This site on an ester cyclase from Chloroflexota poses a mixed chemical problem. Acidic side chains, hydrophobic patches and exposed backbone lie close together across two loops and a helix. An antibody Fv has to cover the greasy parts while compensating the polar groups for the water it displaces.

Target sequence: MSSDVNAAVVRRYVEGIWNQGLFDIAGDLIAPDHVRHDPLLENDIVGIDAVLNQVSALRTALPDLHFEALIYPGEDEFVTRRWTMTGTHRGEWMGFAPTGTKIVNTGMALSRFEVGKIAEEWIQRDDIGLLRQLEERQGVS

Starting Fv: VH: QVQLVQSGAEVKKPGASVKVSCKAFGYNFTRSSIHWVRQAPGQGLEWVGWIIINIGYTRYAQKFQGRVTMTRDTSISTAYMELSRLRSDDTAVYYCARFPLGGTLRFLSWGQGTMVTVSS VL: DIQMTQSPSSVSASVGDRVTIACQASQYIDNYLNWYQQRPGKAPQLLIYKASNLHSGVPSRFSGSGSGTDFTLTINSLQPEDFATYYCQQSYRFPVTFGGGTKLEIK

Predicted complex (target, then binder):
């Protein structure tokens, strides 16, 4: 089914782009007019380059960034995922200078597809849990 | 243009409380954070705390812990700082300031300030 | 808490002069140091972030330097609008803290 094909694209996106930084495959996975909604950011992230800049910024802040994702094919053009993110806080992030904290954070995303590519995403994550982890360790480095 | 507009000056007695408002214009209020910074007359700047507007997460400087509460009302794009059990050394101008979460560690936009005078 | 010490507390200078202002942190803060200008009766305004980067719209006569614990703000060729109070501020650890300020007065 097309949802199973779209789920495979989400898996390549998480593993290739976020986990491995393989930006050369971005055009195969992400629509040129992609919009990513992150409720903590002032502005939506628009276009492939802007998405890759966000990925790059996070990988810089967490050089050992790793996502484990459970991917659920949705109705029609939608795919959802539930993820656990791990990393060590070594760059500016979430209003903090590097704390050295080893973080574990969870979230969900909804991806909307157009013509076999991710066209739009809605992100929700446990921001309170993340902030508490960073605050507990901010004085250690 | 981004603008933060604060409530007017307040005169209070020791032991009272004050609630200062900060109304935001020209940006997505709910996708931001607000910090509160005060300045006693003739003195420097002192951080009071912050609030992440979307989720209501707050953090306060230790000297204000237990006396300050920061809240918001997203329906009117307004952040609040309430300081209780006021004392004379709380006399200061209280500023709200916008601090974007996306990779900057600096105060970009400031309200005009609210003078709070605590006198017996 | 990280204490920020500014010197001098005040300086008198003339239009066209070069002025330097020092800021020292009680602990290592890498380059997480910002500078603000405050005119009388006004809120602070950002000048310099991360020790040396000019904020958008700030004239090039302002510059910042330093890392670790010792930082400097330099104003070349003072203009009439530069007579104000200047604050350094660290954003390395919470609570963020400010220097005591340096008042720049016309001579």

All structures and binding changes here are computational predictions, with nothing measured in the lab. The prefixes H: and L: mark the binder's heavy and light chains, and unprefixed residues belong to the target. Numbering is sequential along each chain and follows no antibody scheme. Each candidate is made from the parent, the best design so far.

## Candidate 1: L:F94R

The edit modeled here is L:F94R, in CDR-L3, and it appears to enhance binding. The phenylalanine rests against F96 and Q138, with its backbone hydrogen-bonded to Q138. Arginine keeps all of that and adds a salt bridge to E135 and a hydrogen bond to the G95 backbone.

Its long aliphatic stem probably stands in for the ring while its charged tip serves polar partners on both helix and loop. Elsewhere, H:R31 and H:L101 gain hydrogen bonds to target backbone, and H:I55 loses touch with I128. This candidate becomes the parent.

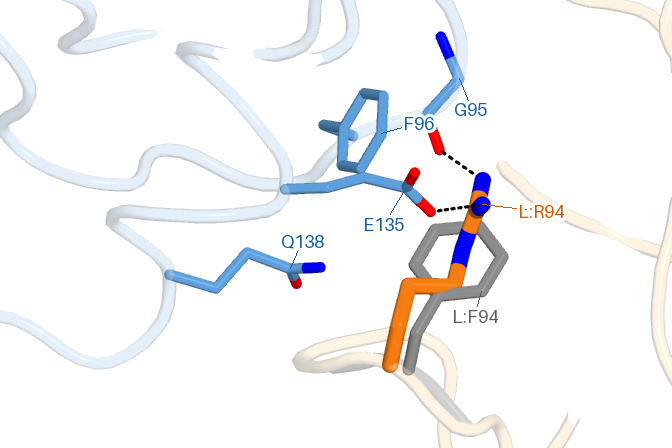
L:F94R, with the old side chain in gray, the new one in orange, and target residues G95, F96, E135 and Q138 in blue. The close-ups each come from a single predicted structure, whose polar contacts are dashed; some don't hold up in repeat predictions, and the text doesn't count them.

## Candidate 2: H:L105H

Predicted affinity with H:L105H, in CDR-H3, declines from the parent's. Leucine lies along E92, G95, F96 and A97. Histidine keeps most of this footprint but loses A97 and forms no hydrogen bond. A plausible cost is holding a bulky polar ring against the loop without giving it a partner. The edit is dropped.

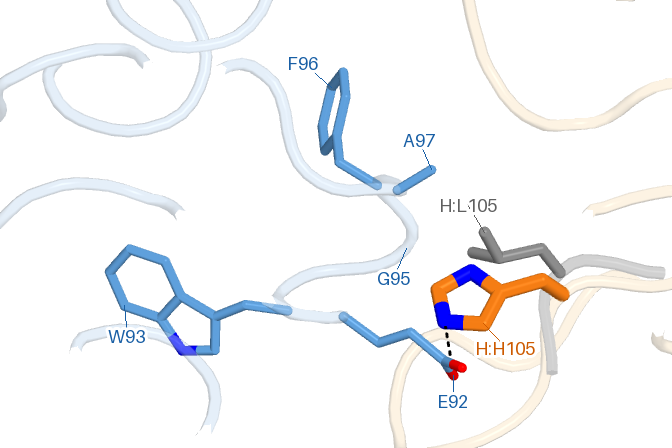
H:L105H beside target residues E92, W93, G95, F96 and A97.

## Candidate 3: H:T104S

The H:T104S variant, also in CDR-H3, is predicted to bind about as well as the parent. Threonine only grazes E92, as does serine, so the missing methyl group seems to do little. The hydrogen bond from H:R31 to the L41 backbone and a contact between L:R93 and G139 disappear without evident cost. The parent keeps threonine.

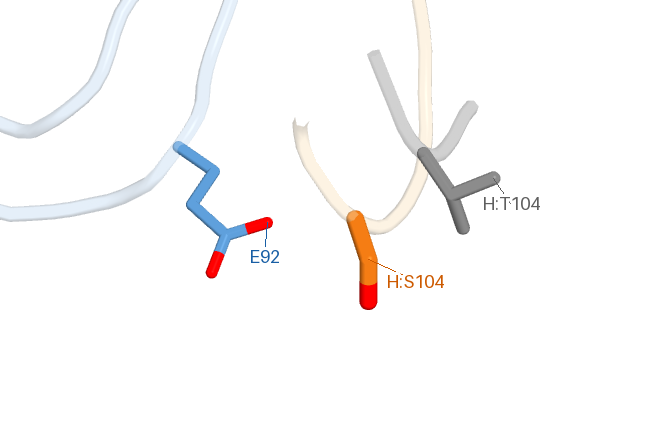
H:T104S beside target residue E92.

## Candidate 4: H:I52V

Should H:I52V be made in CDR-H2, recognition of the target is expected to improve. Both isoleucine and valine touch L131 on the helix, so the visible difference lies with the neighbors: H:W50 now meets L131, and H:I55 regains I128. Trimming one carbon may let the surrounding hydrophobic side chains settle more closely against the helix. The edit joins L:F94R in the parent.

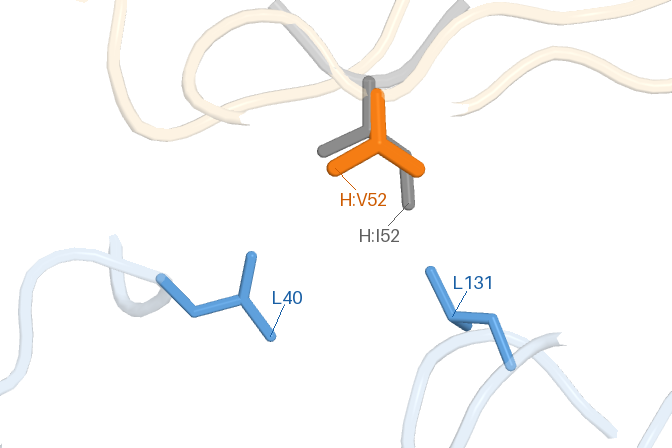
H:I52V with target residues L40 and L131.

## Candidate 5: H:P100L

Applied to the parent, H:P100L in CDR-H3 is computed to be roughly neutral for binding. Proline makes only glancing contact with E42, whereas leucine sits against it. Meanwhile, H:S32 loses its hydrogen bond and packing with the same glutamate. The changes may offset each other, or both may matter little. Proline stays.

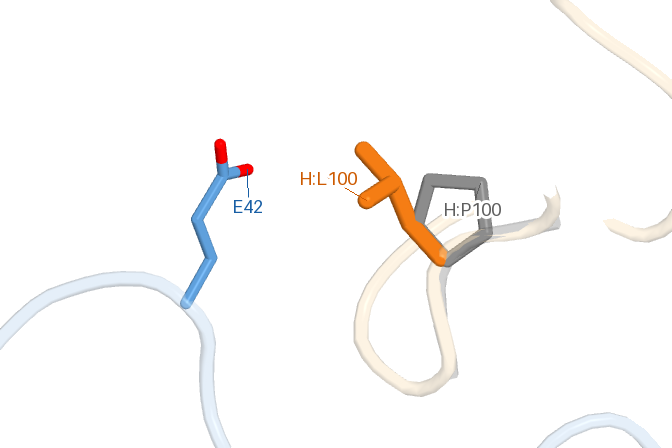
H:P100L next to target residue E42.

## Candidate 6: H:N54D

Modeling H:N54D, in CDR-H2, suggests that it impairs binding. Asparagine hydrogen-bonds to the backbone of P39, while aspartate scarcely reaches that residue. The H:S32 contacts with E42 also go.

A proline backbone offers a carbonyl but no NH, so its partner must be a donor. Aspartate cannot ordinarily donate, and it brings negative charge toward an acidic loop, which together probably explain the decline. The parent retains asparagine.

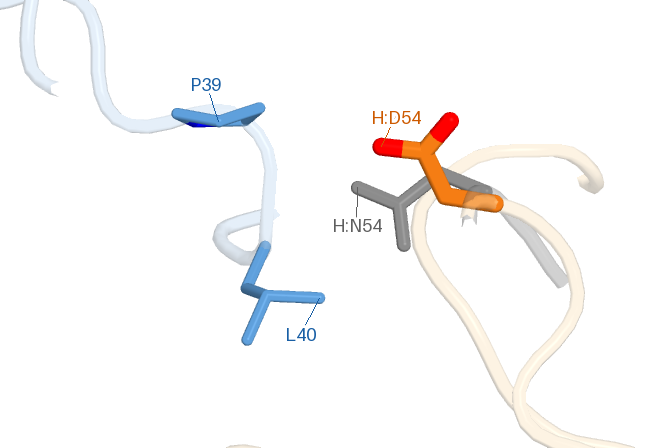
H:N54D with target residues P39 and L40.

## Candidate 7: L:R94I

With L:R94I, computed affinity falls below the parent's. Isoleucine preserves the packing against F96 and the backbone hydrogen bond to Q138, but gives up the E135 salt bridge, the G95 hydrogen bond and the packing against Q138. Elsewhere, H:T104 and L:Y92 gain contacts while H:S32 and H:W50 lose some.

Both an aromatic and an aliphatic residue now trail arginine at this CDR-L3 position, which suggests that its polar tip supplies the advantage. Arginine remains.

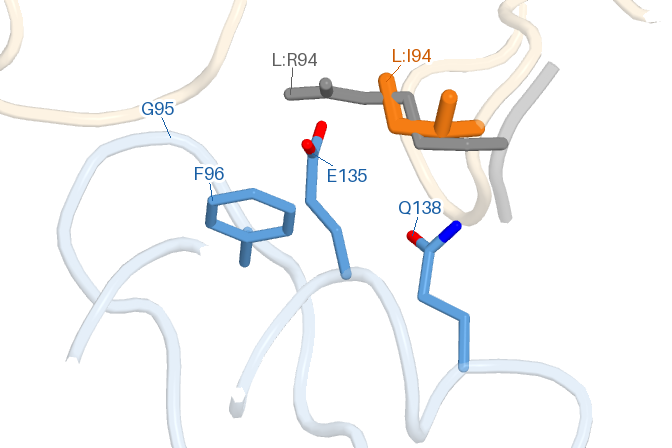
L:R94I among target residues G95, F96, E135 and Q138.

## Candidate 8: H:Y57D

The H:Y57D variant, in CDR-H2, is predicted to be a far worse binder than the parent. Tyrosine spreads across I128, L131, R132 and E135 and hydrogen-bonds to E135. Aspartate does none of this and puts its own negative charge near that glutamate. H:W50 also parts from F96, and H:S32 from E42.

Lost helix coverage and charge repulsion probably compound each other, although this candidate cannot separate their shares. The edit is discarded.

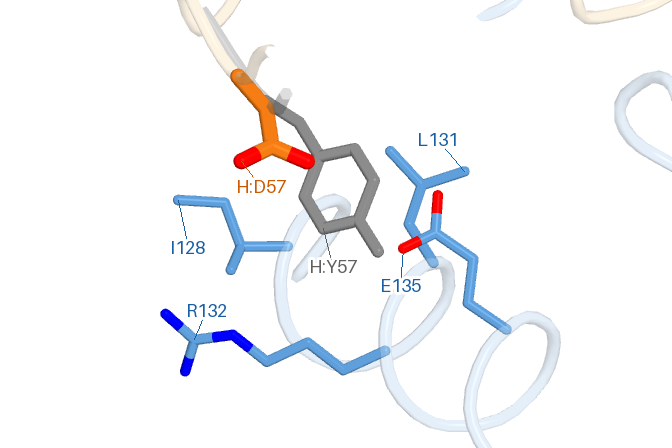
H:Y57D with target residues I128, L131, R132 and E135.

## Candidate 9: L:R93H

If L:R93H is made in CDR-L3, recognition is expected to continue much as before. Arginine touches Q138 and hydrogen-bonds to the P98 backbone, and histidine keeps only the Q138 contact. The bond therefore seems dispensable, perhaps because water can serve that backbone equally well. The parent is unchanged.

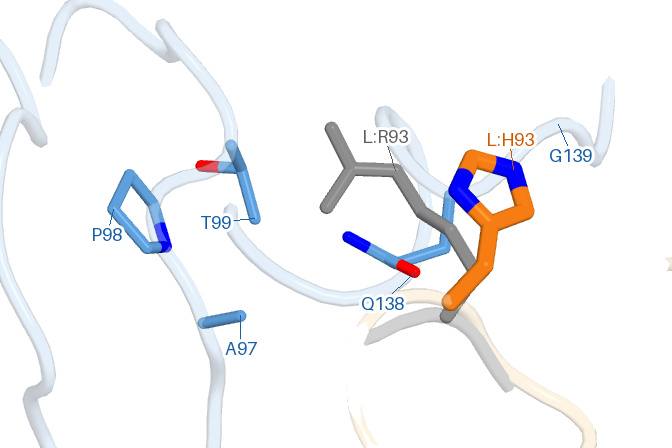
L:R93H near target residues A97, P98, T99, Q138 and G139.

## Candidate 10: H:F99Y

On the parent, H:F99Y in CDR-H3 is essentially binding-neutral in the prediction. Either ring lies against G95, and the tyrosine adds a hydrogen bond to that residue's backbone. At E42, packing by H:N28 appears as packing by H:S32 is lost. A hydroxyl must shed water to bond at an interface, so the new interaction may only repay its own cost. Phenylalanine is kept.

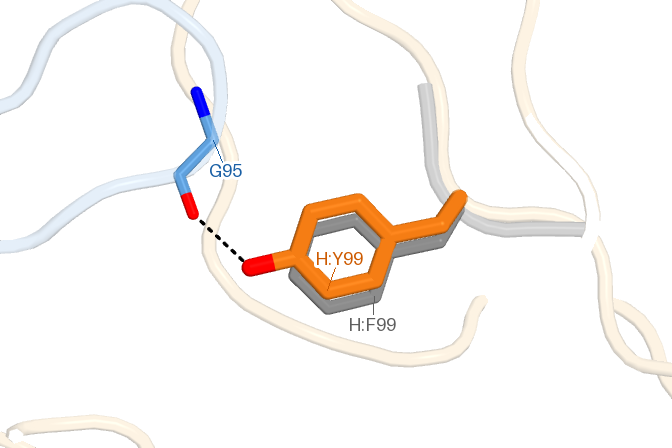
H:F99Y beside target residue G95.

## Candidate 11: H:R59K

Here the modeled edit is H:R59K, in CDR-H2, and it appears to leave binding largely unaffected. Arginine both leans on E135 and forms a salt bridge with it, while lysine retains only the packing. Lysine is still positive, however, and E135 still has L:R94 as a partner, which may soften the loss. The edit is not carried forward.

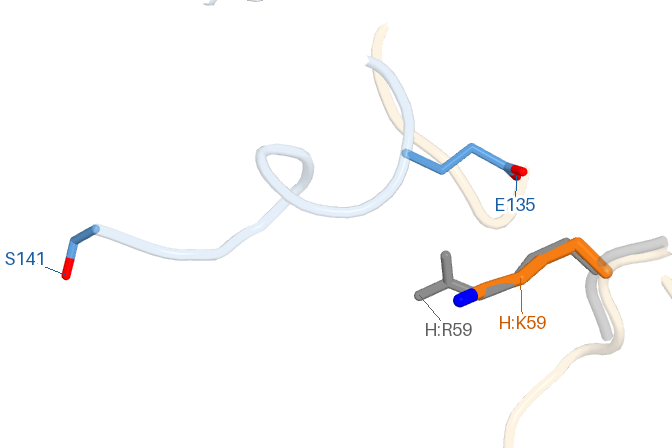
H:R59K with target residues E135 and S141.

## Candidate 12: H:R31L

The affinity prediction for H:R31L, in CDR-H1, is a decline from the parent. Arginine runs along P39, L41 and E42 and forms a salt bridge with D44. Leucine reaches only L41. H:S32 also loses E42 and H:W50 loses L131, although H:N28 picks up E42.

This acidic loop seems to suit a long, positive side chain, and leucine gives up reach and charge together. The parent keeps arginine.

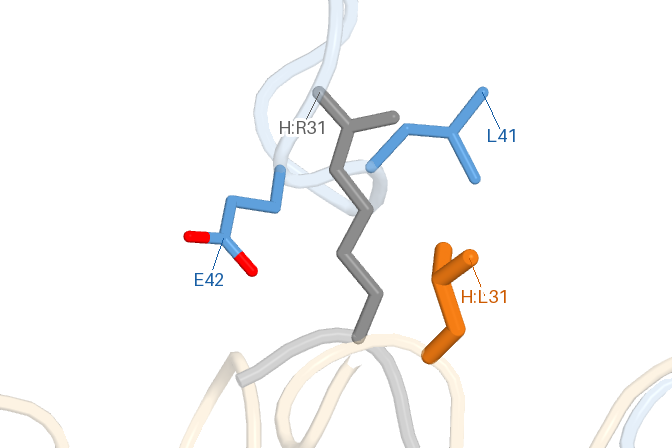
H:R31L near target residues L41 and E42, with the old binder laid onto the new pose.

## Candidate 13: H:L105S

The H:L105S variant is predicted to be a better binder than the parent. Leucine's packing along E92, G95, F96 and A97 gives way to hydrogen bonds, one linking the serine's backbone to E92 and another linking its hydroxyl to the G95 backbone. Farther away, H:Y27 and H:N28 meet E42, and H:R31 bonds to the D38 backbone.

Histidine fares worse at this same CDR-H3 position, so polarity alone is insufficient. Serine is probably small enough to let the loops approach with good hydrogen-bonding geometry. This candidate becomes the parent.

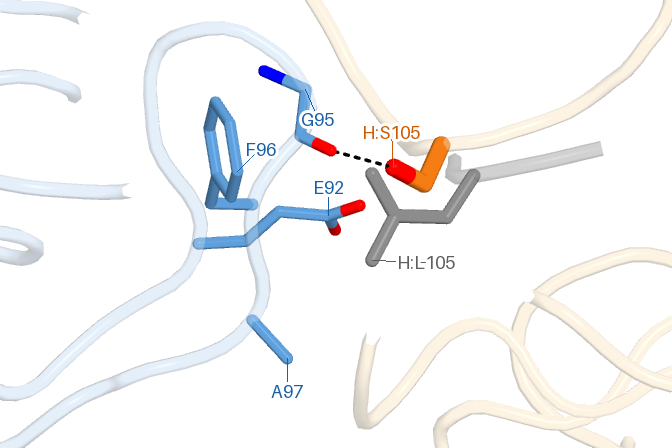
H:L105S alongside target residues E92, G95, F96 and A97.

## Candidate 14: H:L101K

Should H:L101K be made in CDR-H3, recognition is expected to deteriorate sharply. Leucine nestles against L40, whereas lysine leaves it and merely brushes E42 and N43. The recently gained contacts of H:Y27, H:N28 and H:R31 vanish, though H:N28 finds a hydrogen bond to the E42 backbone.

The loop is acidic overall, but this position faces a hydrophobic part of it. Lysine likely forfeits that fit, and it finds no salt bridge in return. Leucine stays.

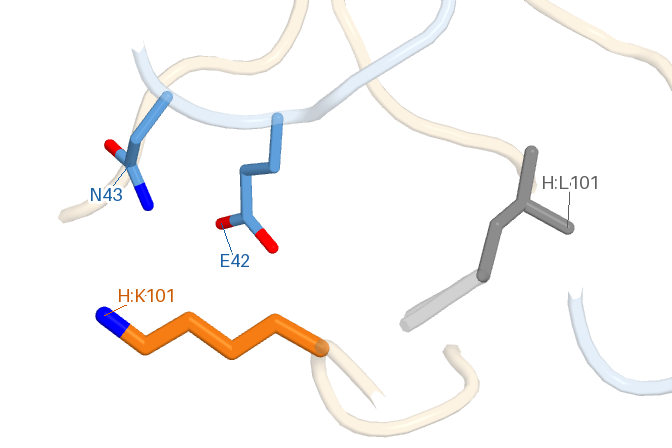
H:L101K near target residues E42 and N43, with the old binder laid onto the new pose.

## The resulting design

The best design is candidate 13, which combines L:F94R, H:I52V and H:L105S. It is predicted to bind far better than the starting Fv, and its interface is modeled with confidence.

Final Fv: VH: QVQLVQSGAEVKKPGASVKVSCKAFGYNFTRSSIHWVRQAPGQGLEWVGWIVINIGYTRYAQKFQGRVTMTRDTSISTAYMELSRLRSDDTAVYYCARFPLGGTSRFLSWGQGTMVTVSS VL: DIQMTQSPSSVSASVGDRVTIACQASQYIDNYLNWYQQRPGKAPQLLIYKASNLHSGVPSRFSGSGSGTDFTLTINSLQPEDFATYYCQQSYRRPVTFGGGTKLEIK

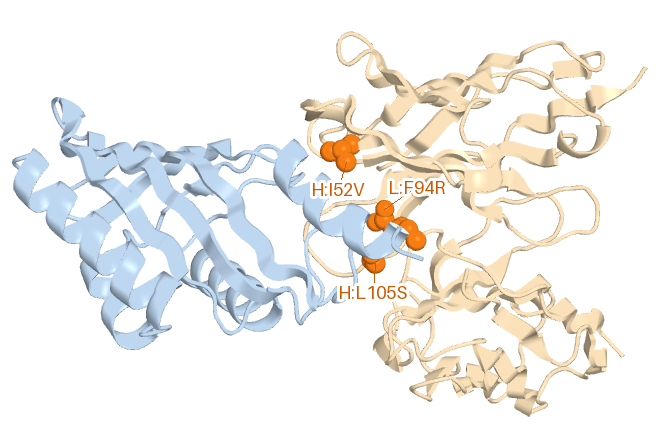
The whole final complex, with the target in pale blue, the binder in pale orange, and side chains that differ from the start as orange spheres.

## What the target asks of a binder

Along the helix, the predictions favor hydrophobic coverage around I128 and L131, together with polar partners for E135. Tyrosine at H:57 offers both packing and a hydrogen bond, and valine suits H:52 better than the larger isoleucine. Arginine at L:94 links E135 to the G95 backbone while still covering F96.

On the loop from D38 to D44, they favor a long cation at H:31, a hydrogen-bond donor at H:54 and a hydrophobic side chain at H:101 facing L40. On the loop around G95, they favor a small hydrogen-bonding residue at H:105, with serine ahead of leucine and histidine behind it. The substitutions tried at H:59, H:99, H:100, H:104 and L:93 make little predicted difference, even where a hydrogen bond or salt bridge comes or goes.

The predictions argue against aspartate at H:54 or H:57, purely hydrophobic replacements for H:R31 or L:R94, and lysine opposite L40. They favor matching each side chain to its immediate neighbors, with positive charge where it can reach a carboxylate and hydrocarbon where the target offers hydrocarbon.